# Reshaping a nanobody interface on the UPF0738 protein BN1002_00961

The starting design was a 123-residue nanobody that rested all three CDR loops against BN1002_00961, a UPF0738 protein from Bacillaceae. Every structure and outcome described here was computed, and none was measured.

Target sequence: MKKRVLVTDSEIQNSELILKTNEAIDGLSPRGQMLVDSDQLSFVYLMEEGDEYVYILLPESVWADMKKGYDESLPVFLQAKESRIGLTGFNDELGYLAENIKGNSNYGETMAAKVETIFY

Starting nanobody: EVQLVESGGGLVQPGGSLRLSCAASGFTKEFYDDSWVRQAPGKGLEWIGRINFLGSISYNPSLKSLVTISRDNSKNTLYLQMNSLRAEDTATYYCARIEMDMGPGDGKTIDYWGQGTTVTVSS

Predicted complex (target, then binder):
């Protein structure tokens, strides 16, 4: 089973985008790459723990804050309890994927429509 | 050169079972989704299901009781198990691979299709 970390909340504070999870993040390191899970309507940020991938799931509920952070070029962090990790490359990957999804039926009507509504 | 090759098709009696394989070769991208799609004679394409880069499987709701998708990453092979086959399952079965977008400079999402394998369900 591939390890997944669900982001449950977000906030913009002190000119930073904070993505929050209830799951442990100790030992994770950012890989600076993002993927799309169109079946689950999620962006997925890629991290590593040792030699294994860990998938940070970014559901629609946090996309509005992600858009705002992107427009303001805010640094992005993943936070659990008192730990936080900077997510390198987050905004570049998000911008590329959002543009690629826009108007693109290969991602499905629902994913494309929601991305167009929130990011454009 | 990338290639998807389906195999395992043939003639089967109603109520029978069949396992199709899709061998992938030449692909270099680390993340991809794989799908099965079929086309009955004179009909359009019908999506069967997908196994995504996380290993999660989604099925066409109308077919999910009849089929099982699996993937052996060590053999780079996708499988479709079909049970309780009916005459209406007669079709050409295709596998398809979508390689994932990976930020600036990786290019566009590209769909690849196999040539198909024919399944005929007949008494």
């Amino acid at each position: 089973m591939k390890k997944r970390v669900l982001v449950t909340d977000s906030e913009i504070q002190n000119s930073e985008l904070i993505l929050k999870t209830n799951e442990a993040i100790d030992g994770l390191s950012p890989r600076g790459q993002m993927l799309v899970d169109s079946d689950q309507l999620s962006f997925v940020y890629l991290m590593e723990e040792g030699d294994e991938y860990v998938y940070i799931l970014l559901p629609e509920s946090v996309w509005a804050d992600m858009k705002k952070g992107y427009d303001e070029s805010l640094p992005v962090f993943l936070q659990a309890k008192e730990s936080r990790i900077g997510l390198t490359g987050f905004n570049d990957e998000l911008g590329y994927l959002a543009e690629n999804i826009k108007g693109n039926s290969n991602y499905g009507e629902t994913m494309a429509a929601k991305v167009e509504t929130i990011f454009y | 050169e990338v290639q998807l090759v389906e195999s395992g098709g043939g003639l089967v009696q109603p109520g029978g079972s069949l396992r199709l394989s899709c061998a992938a070769s030449g692909f270099t991208k680390e993340f991809y989704d794989d799908s099965w799609v079929r086309q009955a004679p004179g009909k359009g394409l019908e999506w069967i299901g997908r196994i995504n880069f996380l290993g999660s499987i989604s099925y066409n709701p109308s077919l999910k009781s009849l089929v099982t998708i699996s993937r052996d990453n060590s053999k780079n092979t996708l499988y479709l198990q079909m049970n309780s086959l009916r005459a209406e399952d007669t079709a050409t079965y295709y596998c398809a691979r979508i390689e994932m977008d990976m930020g600036p400079g990786d290019g566009k999402t590209i769909d690849y299709w196999g040539q198909g394998t024919t399944v005929t369900v007949s008494s």

Residues are numbered sequentially along each chain, without an antibody scheme. CDR1 and CDR2 covered the target's strands: the binder's F31 lay against target L35, L46, Y53 and Y55, and its F53 against L35, V36, D37, V44 and Y55. CDR3 reached the target's loop residue Q33 and a helical surface carrying Y96, L97, N100 and Y107. Each round was compared with the baseline, the best design up to that point.

## Round 1: F31→Y

F31→Y in CDR1 underperformed in silico and was dropped. The phenylalanine had nestled among target L35, L46, Y53 and Y55, whereas the tyrosine variant could not be placed reliably. A largely hydrophobic patch may offer an added hydroxyl neither room nor a partner.

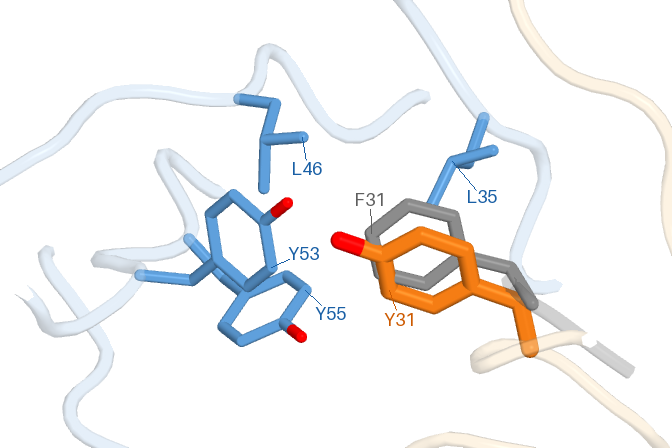
F31→Y, with the old side chain in gray, the new one in orange, and target L35, L46, Y53 and Y55 in blue. These views use one predicted model apiece and draw its polar contacts as dashes; a bond that most other predictions lack is treated as absent in the text.

## Round 2: L54→T

L54→T in CDR2 left predicted affinity about the same, so leucine stayed. Threonine preserved the backbone hydrogen bond to target R4 and the contact with Y55. It also leaned against R4, while the binder's S56 lost its hydrogen bond to that arginine, possibly an even trade.

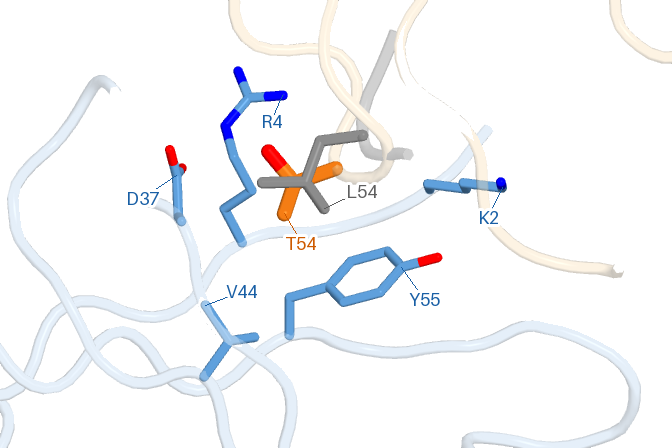
L54→T beside target R4, D37 and Y55.

## Round 3: R50→H

With R50→H in CDR2, the nanobody was predicted to bind better and became the baseline. Arginine had formed a salt bridge with target D39. Histidine sat against that aspartate and hydrogen-bonded to it, and the binder's N52 gained a bond to D39 too. A compact polar ring may suit this loop better than a long, flexible cation.

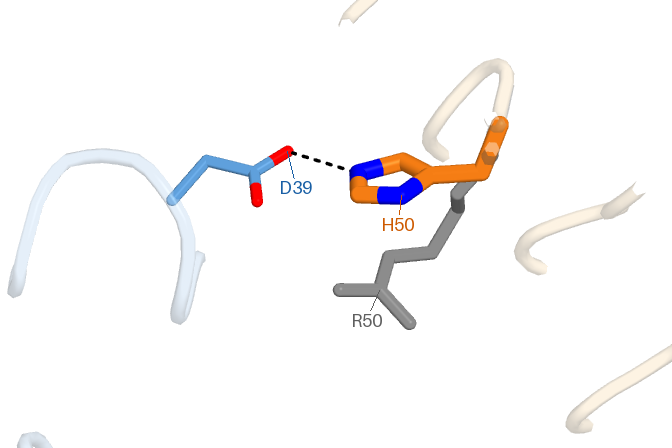
R50→H next to target D39.

## Round 4: H50→R/T109→P

Predicted affinity was lower with H50→R/T109→P, and neither was kept. The salt bridge to target D39 returned at the expense of the hydrogen bonds from binder H50 and N52. In CDR3, threonine had rested on target N106, while proline only grazed Y107. Undoing the previous gain plausibly contributed, though proline's share is unknown.

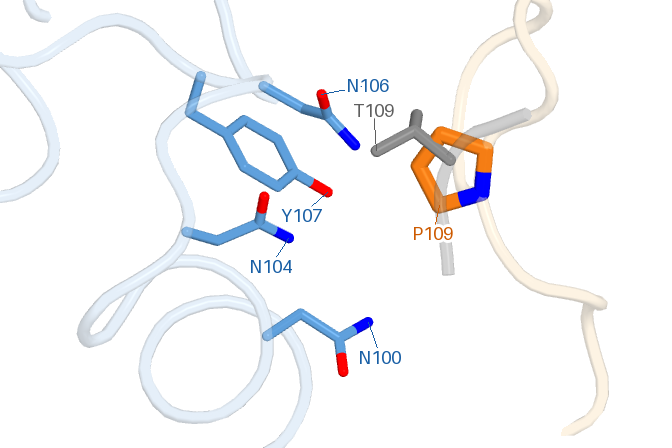
T109→P near target N100, N104, N106 and Y107.

## Round 5: S56→T

S56→T in CDR2 made no appreciable difference in silico and was not adopted. Serine's hydrogen bond to target R4 gave way to glancing contacts with R4, D39 and Q40. The binder's S58 picked up a hydrogen bond to target D39, which may have compensated.

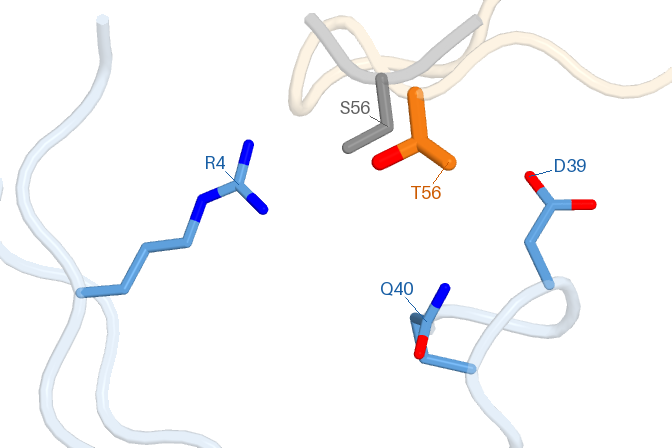
S56→T with target R4, D39 and Q40.

## Round 6: L54→Y

The L54→Y variant was predicted to bind about as well as the baseline, which stood. Leucine had contacted target R4, D37 and Y55. Tyrosine also reached K2, V44 and L57 and hydrogen-bonded to D37, but the backbone bond to R4 disappeared, as did the bond from binder N52 to target D39. Those losses may have cancelled the wider footprint.

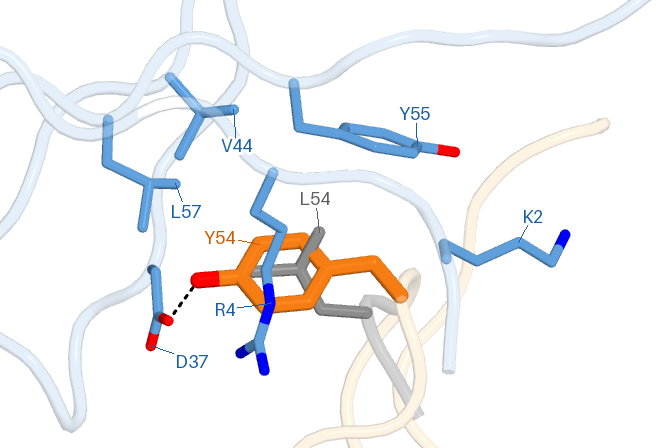
L54→Y among target K2, R4, D37, V44, Y55 and L57.

## Round 7: D106→G/I110→M

D106→G/I110→M in CDR3 outperformed the baseline in silico by a wide margin, and both were carried forward. Neither position made much direct contact. Glycine skimmed target Y96, L97 and N100 where aspartate had skimmed only Y96, and methionine, like isoleucine, just brushed target N106.

Elsewhere, the binder's I98 settled against target N106, and its K108 gained a hydrogen bond to that residue's backbone. Removing a charge and freeing the backbone might have helped CDR3 seat itself, but neither substitution was tested alone.

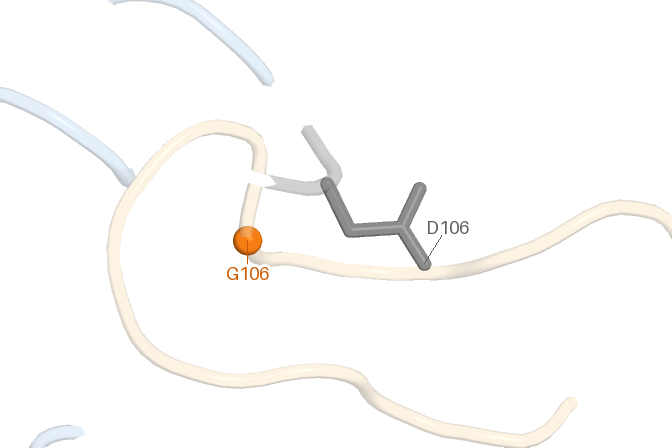
D106→G, with the old binder laid onto the new pose and no target residue close enough to be drawn.

## Round 8: P104→V

P104→V in CDR3 was expected to hurt binding, so proline remained. Both side chains lay against target Y96, leaving the difference unexplained by contacts. Proline's restricted backbone may help shape the loop.

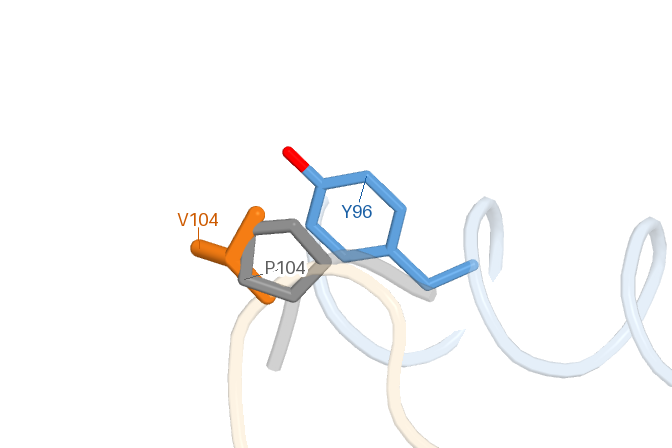
P104→V beside target Y96.

## Round 9: E30→Y/F31→I

E30→Y/F31→I gave far lower predicted affinity and was discarded. Glutamate had made a salt bridge with target R31 and a hydrogen bond to Y53, while binder F31 occupied the neighboring hydrophobic patch. The variant had no dependable modelled position. Losing the charge, the flat ring at 31, or both could be responsible.

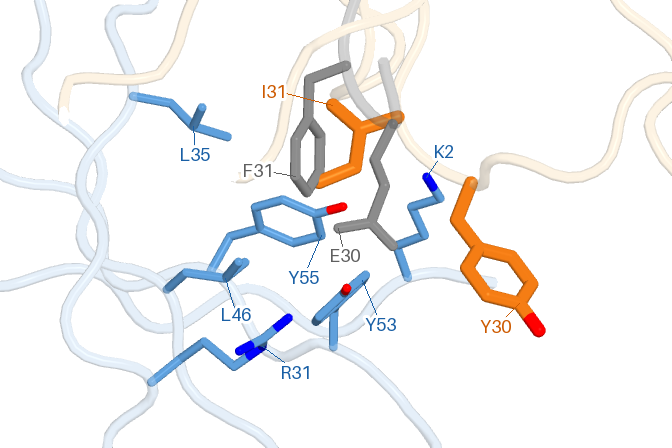
E30→Y/F31→I with target R31, L35, L46, Y53 and Y55.

## Round 10: L54→F/P104→R

The nanobody carrying L54→F/P104→R was predicted to bind much worse and was set aside. Leucine had touched target R4, D37 and Y55, and proline Y96, but the new complex was too uncertain to read. Since position 54 had tolerated tyrosine and replacing proline had already hurt, suspicion leans toward arginine, without proof.

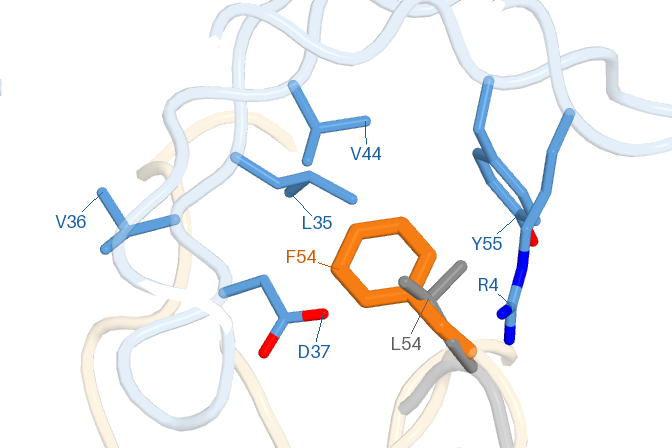
L54→F near target R4, D37, V44 and Y55.

## Round 11: M100→Q/M102→S

Predicted affinity was higher with M100→Q/M102→S in CDR3, and the pair entered the baseline. Glutamine retained methionine's contact with target L35 and added a hydrogen bond to the backbone of V36. Serine stayed against target Q33 but gave up L35. Glutamine's similar length and polar tip offer a plausible explanation, although the two substitutions cannot be credited separately.

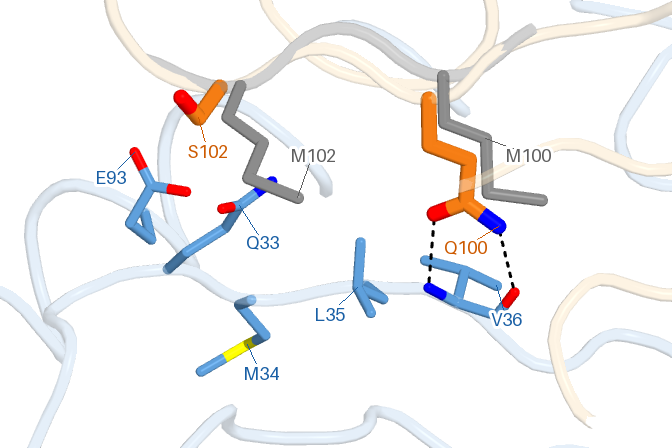
M100→Q/M102→S with target Q33, L35, V36 and E93.

## Round 12: L54→D/Q100→F

L54→D/Q100→F underperformed severely in silico and was rejected. No trustworthy arrangement emerged to replace leucine's contacts with target R4 and Y55, or glutamine's with L35 and V36. Aspartate may be repelled by nearby target D37, and a phenylalanine side chain cannot supply glutamine's hydrogen bond. Either could have mattered.

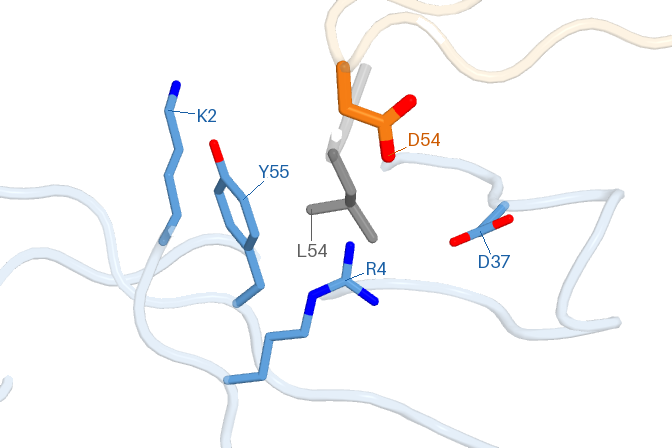
L54→D beside target K2, R4, D37 and Y55.

## Round 13: S102→Y

S102→Y lowered predicted affinity, and serine was retained. Tyrosine lost serine's contact with target Q33 and found no lasting partner. The hydrogen bond from binder K108 to the backbone of target N106 also vanished, suggesting that the ring disturbed the loop beyond its own position.

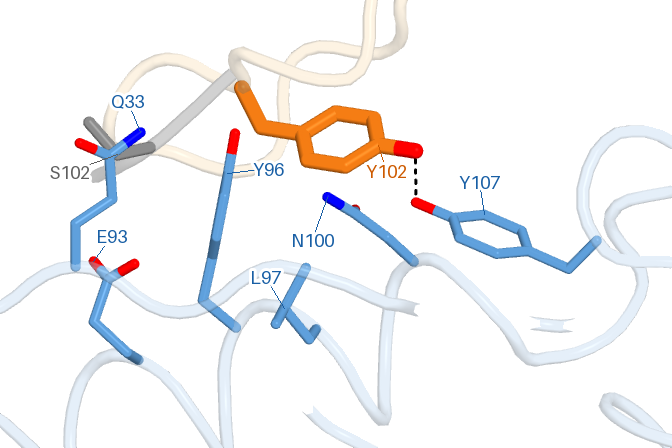
S102→Y near target Q33, E93, Y96 and Y107.

## Round 14: G103→M

G103→M in CDR3 was expected to hurt binding and went no further. Glycine's backbone had hydrogen-bonded to target E93, while methionine held no consistent contact. Binder S102 also left target Q33, though binder L54 gained contact with target D37. The loop may need a conformation here that glycine adopts more easily.

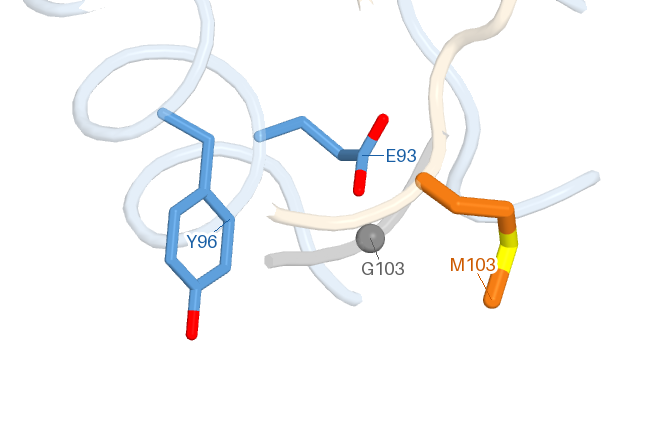
G103→M beside target E93 and Y96.

## Round 15: S102→H/G106→Y

With S102→H/G106→Y, predicted binding was far worse, and the baseline held. Histidine exchanged target Q33 for a hydrogen bond to E93 and contact with Y96. Tyrosine also pressed against Y96, which glycine had only skimmed. However, the nanobody shifted, separating its Q100, G103 and P104 from target L35, E93 and Y96, respectively. The new contacts apparently displaced a more favorable set.

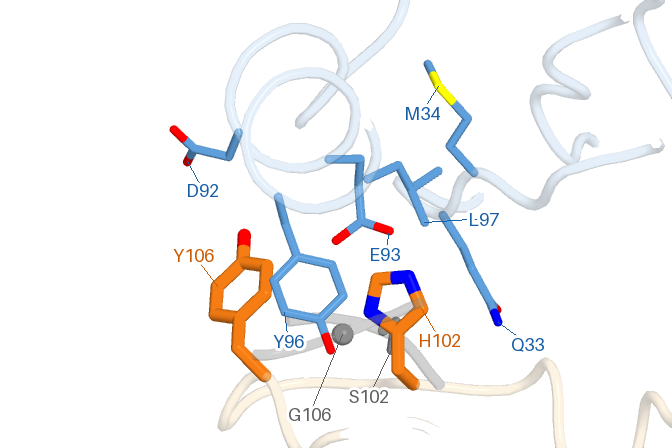
S102→H/G106→Y with target Q33, E93, Y96 and L97.

## Round 16: S102→N/M110→N

S102→N/M110→N sharply reduced predicted affinity and was not kept. Serine had met target Q33 and methionine had brushed N106, but neither asparagine stayed in touch with the target. Binder K108 and T109 both lost hydrogen bonds to target N106, so a loosened CDR3 is a reasonable inference, whichever substitution caused it.

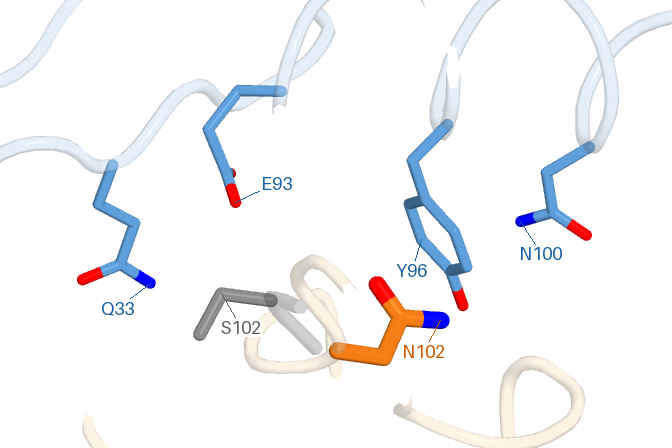
S102→N near target Q33, E93, Y96 and N100.

## The resulting design

The best design overall came from round 11 and carried R50→H/M100→Q/M102→S/D106→G/I110→M. It was predicted to bind far better than the start, with a confidently modelled interface.

Final nanobody: EVQLVESGGGLVQPGGSLRLSCAASGFTKEFYDDSWVRQAPGKGLEWIGHINFLGSISYNPSLKSLVTISRDNSKNTLYLQMNSLRAEDTATYYCARIEQDSGPGGGKTMDYWGQGTTVTVSS

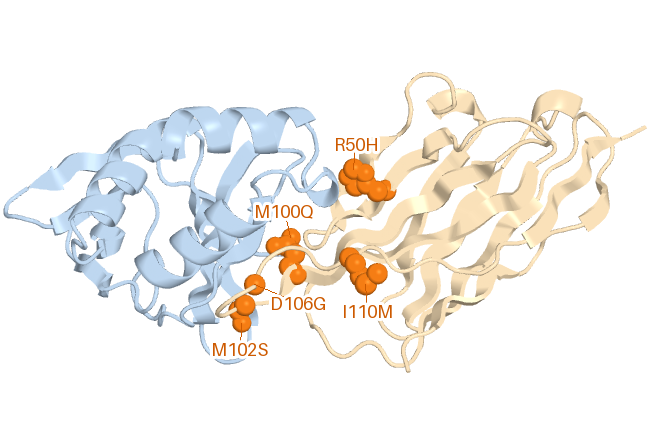
The whole final complex, with the target in pale blue, the binder in pale orange and the side chains that differ from the start as orange spheres.

## What this target wants from a binder

On the target's strands, the predictions favored an aromatic core with polar edges. Binder F31 and F53 covered the surface around target L35 and Y55, although F53 was never varied. Binder E30 paired with target R31 and Y53, H50 and N52 supplied hydrogen bonds around target D37 and D39, and the amide of Q100 reached the backbone of target V36. Binder position 54 accepted leucine, threonine or tyrosine, and 56 serine or threonine.

Against the helices, they favored a CDR3 that makes close backbone contacts. That meant small side chains at binder 102, 103 and 106, with G103 bonded to target E93, proline at 104 against target Y96, and I98, K108 and T109 gathered around target N106.

The predictions argued against tyrosine at binder 31, arginine at 50, replacing P104, and bulky residues at 102 or 103. Aspartate at 54, phenylalanine at 100, tyrosine at 106 and asparagine at 102 or 110 also warrant caution, though each was tried only within a pair. New contacts were a poor guide to predicted affinity when they came at the cost of existing ones.